# A minibinder against the helix and loops of a Roseomonas thioredoxin

A leucine in a glycine-flanked loop is the landmark of this site on thiol reductase thioredoxin from Roseomonas. Beside it runs a short helix bearing leucine, threonine and arginine side chains, and a second loop offers a serine and an arginine. A 91-residue minibinder meets this surface with its β-strands.

Target sequence: MASIIAFSAFGRLPMRPVTDPELDSVLAESAPGEVSILYLWGSRCADCDAVRTALRSKPESFRWPGVRWLESDLRDDLRLATRFGLLGIPAFLIFAGRRPRGRITGWPGVPTFTRLVGEQLQRLH

Starting binder sequence: MKLKEFRERVDELFKSGLSKEEIFEEIRKAAREIYGDSAKEQPGGSLYFVRMKDDGDDERIIHLAILLDDETLLVSIYDQKTGETYDYKKR

Computed backbone of the complex, before any changes:
């Protein structure tokens, strides 16, 4: 069960596993003003390995007030890749409530990633 | 229409008795044959992503994702214009 030890699989950052059929209802559960970041990843992915290393070594770099993390291993449900037209992994889809607001494709390293997410969060407020 | 032709080829491949590795290669070949230069492959670990443009409809983008690992072949085809999806699995 991929999420049973989500804490250790993604360092200390809890991420909720979701599949394509679940996504809309999970996003509808968002609290007012809550942003969801959906992390899409898979196996044999060097940049996904780099994300995992960063999550374990720098967990505070991935925490923002009002942001929750969702994740999907595309080996479990490939439909999220085609629904959102992914051209690579890792991918980070950013939602305000149910509305898609942005995405980051690939892994640009922690400093760039946190700057990009911070910019998206400022635009939403 | 290119999507109908492509789907029929994938349907035939999944009924063919070929191995998942053989089906994987034949799908990639079919994408290139039917969509030509618009079928650009992007590898990502165990995954292949292909974005294909149907020349008969400038707004019609077809997304193909293929996962092949030791256990499973998964194929998902998504028609961006209609929202329809076509999914295949072989172990």

All structures here are computed, and every verdict on binding is a prediction drawn from a modeled interface, not a measurement.

In the starting design, binder Phe49 lies against target Leu86, Leu87 and Gly88. Binder His63, Ala65, Leu67, Leu74, Ser76 and Tyr78 face the target helix, while binder Ser46 and Asp70 reach target Ser43 and Arg44, respectively. Each trial mutates the binder and is compared with the current lead, the best design so far.

## The strands facing the helix and the Leu87 loop

The first trial changes leucine 64 to serine and leucine 67 to tyrosine, and as far as predicted binding goes, the pair is about neutral. Binder position 64 only grazes target Thr82 in either form. Tyr67 keeps the leucine's contacts with target Arg75 and Leu78 and adds a hydrogen bond to target Ser43, without evident benefit. The starting design remains the lead.

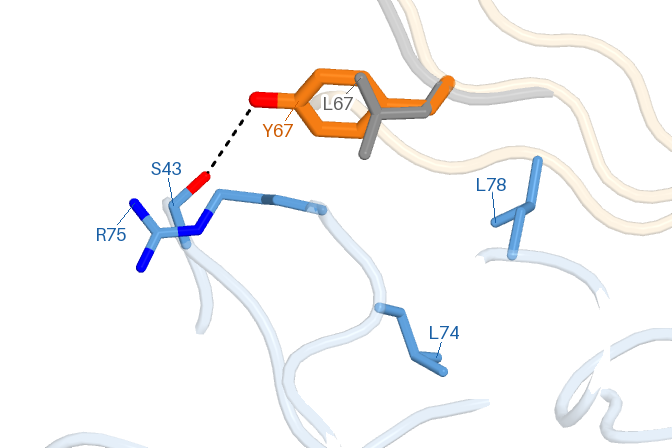
Leucine 67 to tyrosine, with the old side chain in gray, the new one in orange, and target Ser43, Leu74, Arg75 and Leu78 in blue. In every panel, a dashed line is a polar contact in that particular model; the description keeps to bonds found in a majority of the models.

Once valine 75 is mutated to phenylalanine, affinity is expected to be lower. The valine scarcely reaches target Leu78, and the variant has no reliably modeled placement, so contacts do not explain the loss. Valine stays.

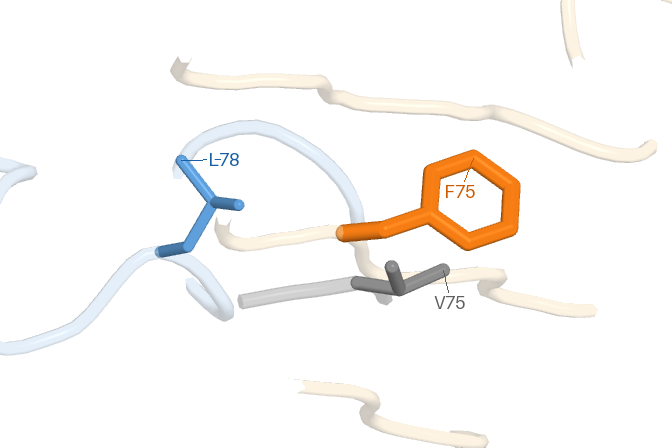
Valine 75 to phenylalanine, beside target Leu78.

Taken on its own, phenylalanine 49 to isoleucine appears to disfavor modeled binding. The original ring spans target Leu86 through Gly88, whereas the mutant complex is uncertain. A shorter, branched side chain may cover this loop less well, and the lead keeps Phe49.

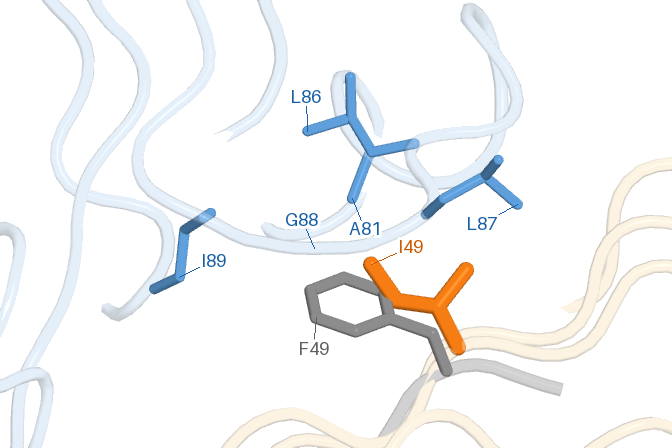
Phenylalanine 49 to isoleucine, with target Ala81 and Leu86 through Ile89.

When histidine 63 to serine and leucine 74 to phenylalanine are modeled together, the complex is essentially unaffected. Ser63 still touches target Thr82 but gives up the histidine's hydrogen bond to that residue's backbone and its contact with target Gly85. Binder Gln80 now bonds to the same backbone, perhaps compensating, and Phe74 meets target Leu78 as the leucine does. Neither mutation is kept.

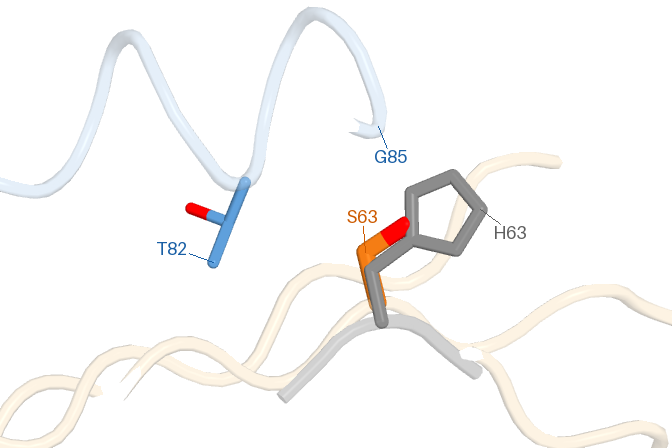
Histidine 63 to serine, near target Thr82 and Gly85.

Introduced into the current lead, glycine 44 to asparagine and phenylalanine 49 to tyrosine produce little net change in predicted binding. Where the glycine makes only marginal contact, Asn44 bonds to the backbone of target Leu87 and rests against target Gly88. The ring at binder position 49 now meets target Gly85 and Leu87, and binder Leu47 loses target Ile89. These shifts may cancel, and the lead stands.

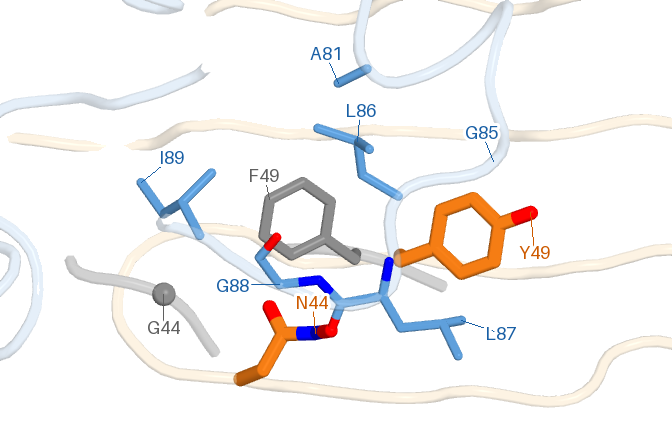
Phenylalanine 49 to tyrosine and glycine 44 to asparagine, along target Gly85 through Ile89.

## Around target Thr82 and Arg83

Against the target, tyrosine 78 to phenylalanine makes for a binder predicted to be about unchanged. Either ring lies on target Thr82 and Arg83, suggesting that the hydroxyl contributes little. The lead retains tyrosine.

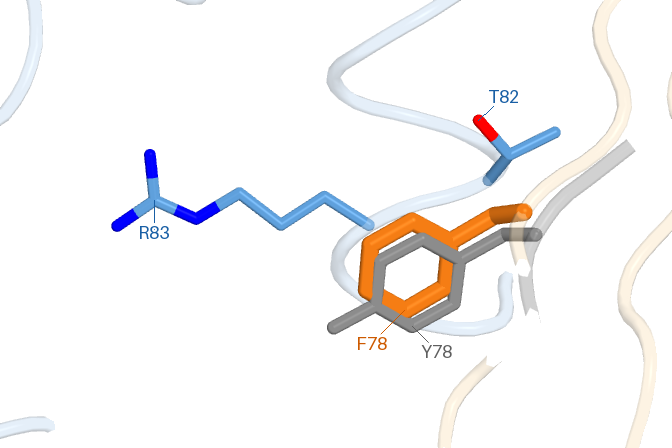
Tyrosine 78 to phenylalanine, against target Thr82 and Arg83.

As far as binding goes, tyrosine 78 to serine is computed to be detrimental. The variant cannot be placed with confidence, but serine is plausibly too short to replace the ring's packing on target Thr82 and Arg83. It is set aside.

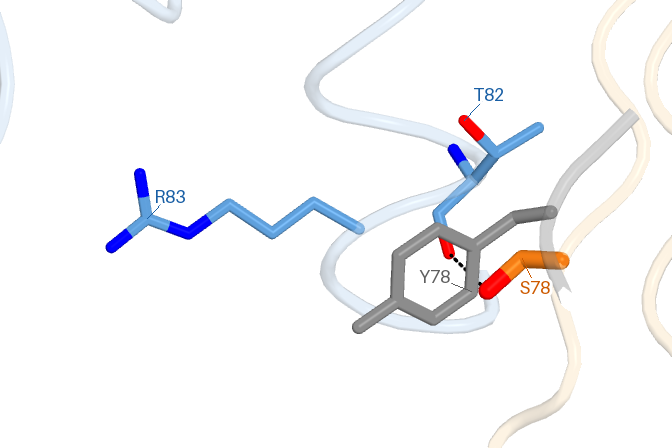
Tyrosine 78 to serine, with target Thr82 and Arg83.

Once histidine 63 to leucine and tyrosine 78 to serine are both in the sequence, predicted affinity is lower than the lead's. No dependable structure shows what replaces the original contacts with target Thr82, Arg83 and Gly85. The serine could account for the loss alone, leaving the leucine's effect unknown. Neither is retained.

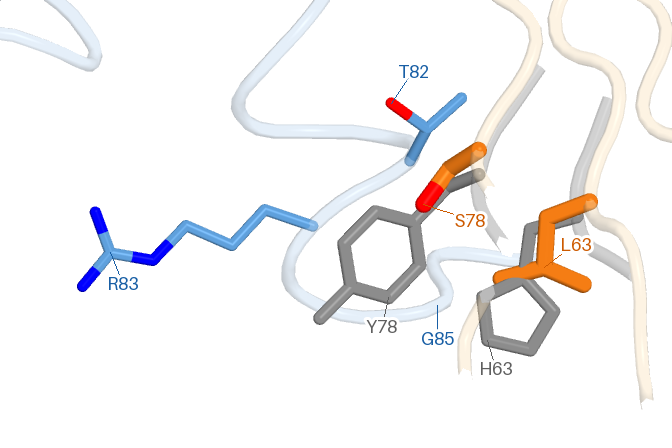
Histidine 63 to leucine and tyrosine 78 to serine, near target Thr82, Arg83 and Gly85.

Taken together, serine 46 to threonine and tyrosine 78 to arginine appear to favor modeled binding strongly. Thr46 preserves the hydrogen bond to target Ser43 and adds packing against target Arg44. Arg78 covers target Thr82 and Arg83 as the tyrosine does, presumably through its long aliphatic stem, since two arginines offer no charge complementarity. Binder Gln80 replaces His63 in bonding to the target Thr82 backbone, and binder Ser76 loses its packing on that threonine. The credit cannot be divided, and both mutations enter the lead.

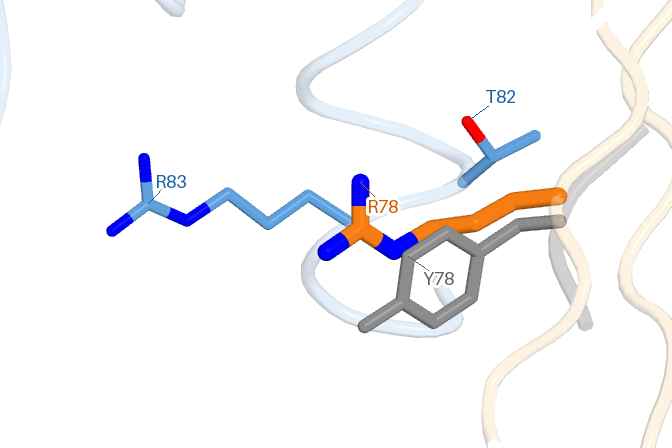
Tyrosine 78 to arginine, against target Thr82 and Arg83.

When serine 76 to aspartate and arginine 78 to tyrosine are modeled, the complex is greatly destabilized. Asp76 keeps the hydrogen bond to target Thr82 but shifts its packing from target Leu78 to Arg79 and Thr82. Tyr78 touches the same residues as the arginine, the backbone bond passes from binder Gln80 back to His63, and binder Thr46 loses its bond to target Ser43. Either mutation may be responsible, and both are dropped.

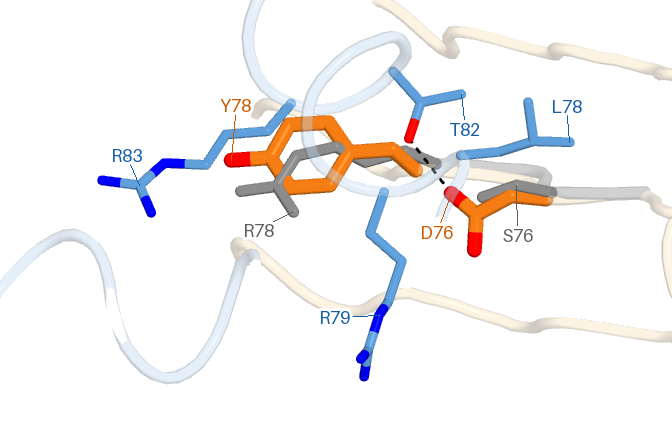
Serine 76 to aspartate and arginine 78 to tyrosine, with target Leu78, Arg79, Thr82 and Arg83.

Introduced into the current lead, leucine 64 to lysine and arginine 78 to leucine produce a large predicted loss in binding. The resulting geometry is uncertain. Removing the arginine from target Thr82 and Arg83 may be costly, but a charge at binder position 64, which hardly meets the target, could also disturb the fold. The lead is unchanged.

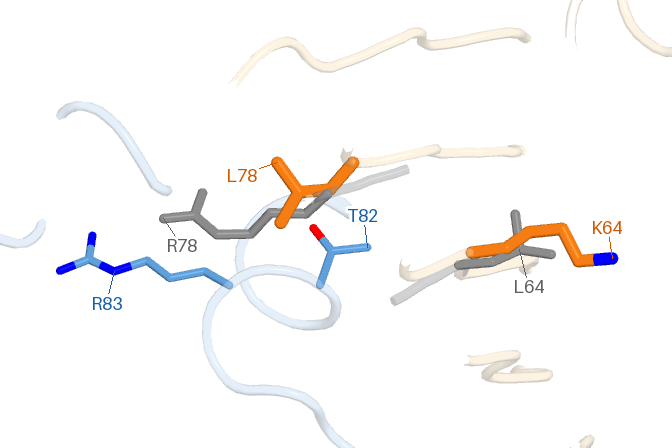
Arginine 78 to leucine and leucine 64 to lysine, near target Thr82 and Arg83.

Leucine 67 to histidine with arginine 78 to threonine makes for a far worse predicted binder, and neither is adopted. The pair replaces side chains that rest on target Arg75, Thr82 and Arg83, and no trustworthy arrangement emerges. Loss again accompanies removal of binder Arg78, though again with a second mutation present.

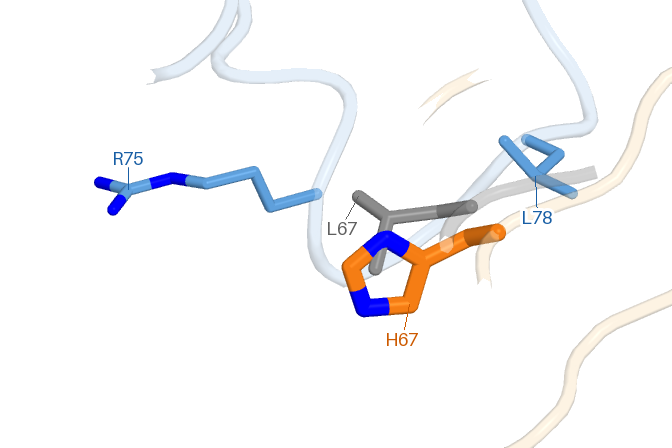
Leucine 67 to histidine, beside target Arg75 and Leu78.

## The binder's second strand

For binding to the target, phenylalanine 49 to asparagine is predicted to be detrimental. Asn49 trades the ring's broad packing for a hydrogen bond to the backbone of target Leu86. Binder Leu47 and Leu67 gain contacts with target Gly88 and Leu74, respectively, and binder Asp69 replaces Thr46 in bonding to target Ser43. These adjustments apparently cannot make up for the ring, which stays.

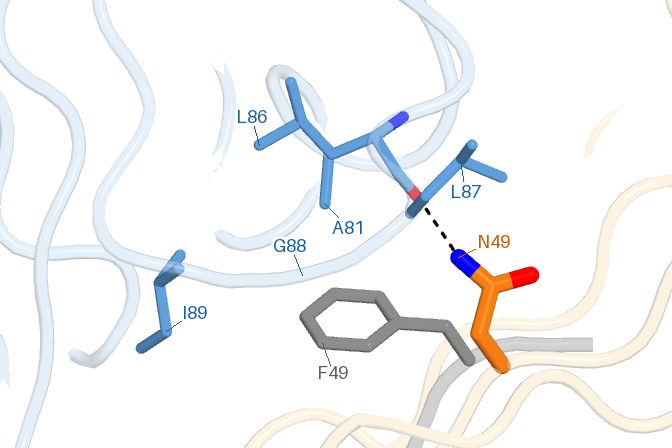
Phenylalanine 49 to asparagine, with target Ala81 and Leu86 through Ile89.

Once valine 50 becomes tyrosine, affinity is expected to be much higher. The valine has no consistent target contact and Tyr50 only brushes target Leu87, so the effect is probably indirect, perhaps a change in how the sheet sits. Binder Thr46 gains a backbone-to-backbone hydrogen bond with target Ser43, binder Phe49 reaches target Ala81, and binder Leu74 meets target Leu78, although the bond from binder Gln80 disappears. Tyr50 joins the lead.

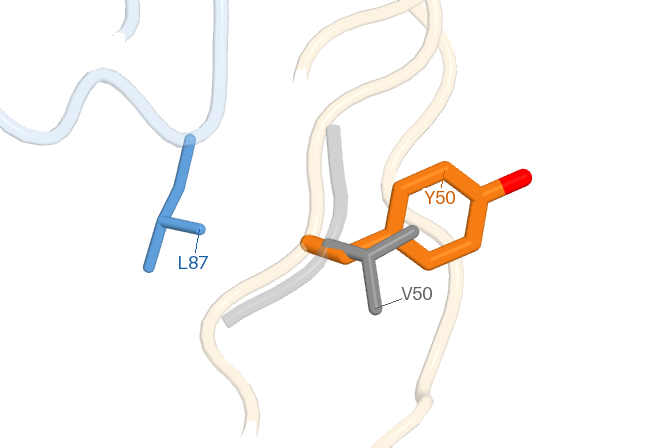
Valine 50 to tyrosine, near target Leu87.

As a pair, phenylalanine 49 to methionine and histidine 63 to serine appear to disfavor computed binding. Met49 holds the loop contacts but loses target Ala81, and Ser63 loses target Gly85. New packing by binder Leu47 and Leu67 on target Leu78, and by binder Arg51 on target Leu87, does not offset this. Because Ser63 is tolerated in another pairing, the missing phenyl ring is the likelier cause. Both mutations are discarded.

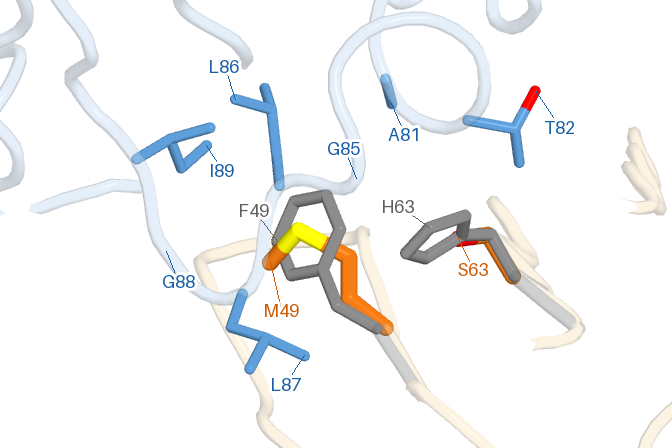
Phenylalanine 49 to methionine and histidine 63 to serine, with target Ala81, Thr82 and Gly85 through Ile89.

## The rim of the interface

When aspartate 70 to serine and leucine 74 to alanine are modeled, the complex is stabilized. Ser70 abandons the salt bridge to target Arg44, and Ala74 keeps only a glancing contact with target Leu78. These lost contacts do not explain the gain, and neither mutation is tested alone. Both are carried forward.

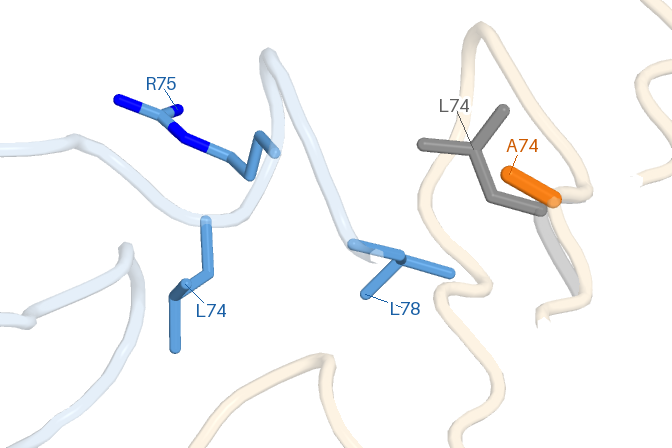
Binder leucine 74 to alanine, facing target Leu74, Arg75 and Leu78.

Introduced into the current lead, tyrosine 50 to valine produces a loss in predicted binding. Only a faint contact with target Leu87 disappears, which fits an indirect role for the tyrosine. The lead keeps Tyr50.

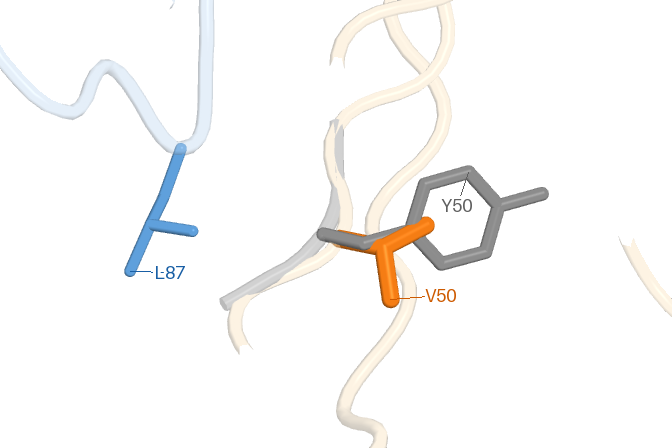
Tyrosine 50 to valine, near target Leu87.

Glycine 44 to serine with valine 75 to tyrosine makes for an essentially unchanged binder in the model. Where the glycine just grazes target Ile89, Ser44 bonds to its backbone and lies against target Gly88. Tyr75, like the valine, hardly reaches target Leu78, and binder Phe49 loses target Ala81. Neither mutation is taken up.

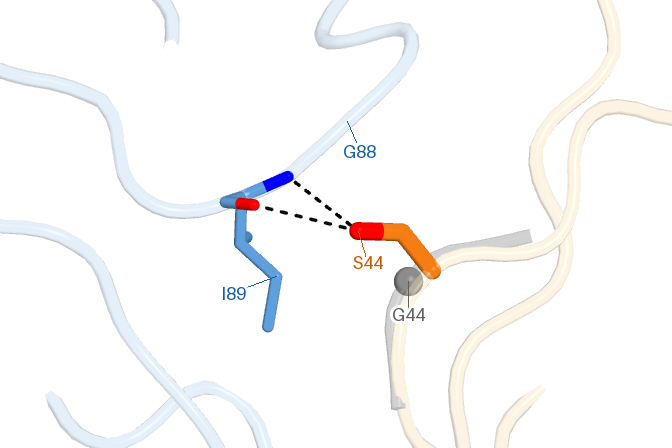
Glycine 44 to serine, beside target Gly88 and Ile89.

## The interface as a whole

The highest-ranked design carries Thr46, Tyr50, Ser70, Ala74 and Arg78. It is predicted to bind far better than the starting design, and its interface is modeled with confidence.

Final binder sequence: MKLKEFRERVDELFKSGLSKEEIFEEIRKAAREIYGDSAKEQPGGTLYFYRMKDDGDDERIIHLAILLDSETLAVSIRDQKTGETYDYKKR

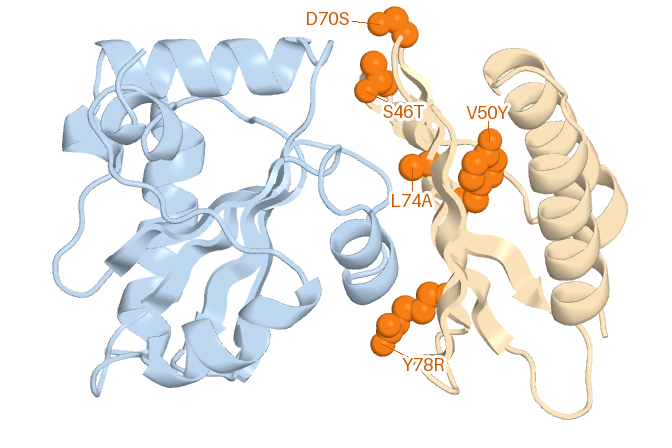
The final complex, with the target in pale blue, the binder in pale orange, and side chains that differ from the start as orange spheres.

At the target's Leu87 loop, the predictions favor an aromatic ring at binder position 49, flanked by binder Gln42 and Leu47, with Tyr50 apparently helping indirectly. Along the helix, they favor nonpolar binder Ala65 and Leu67 against target Leu78, a small hydroxyl-bearing Ser76 bonded to target Thr82, and binder His63 and Asp87 resting on target Thr82 and Arg79, respectively. A long arginine at binder position 78, lying over target Thr82 and Arg83, is favored together with binder Thr46 at target Ser43 and Arg44. The small binder residues Ser70 and Ala74 are likewise supported only as a pair.

The predictions disfavor the nonaromatic replacements tried at binder position 49, serine at 78, valine at 50 and phenylalanine at 75, although tyrosine at 75 is tolerated in a different background. They also give little reason to add hydrogen bonds for their own sake, least of all at the expense of aromatic packing on the target's Leu87 loop.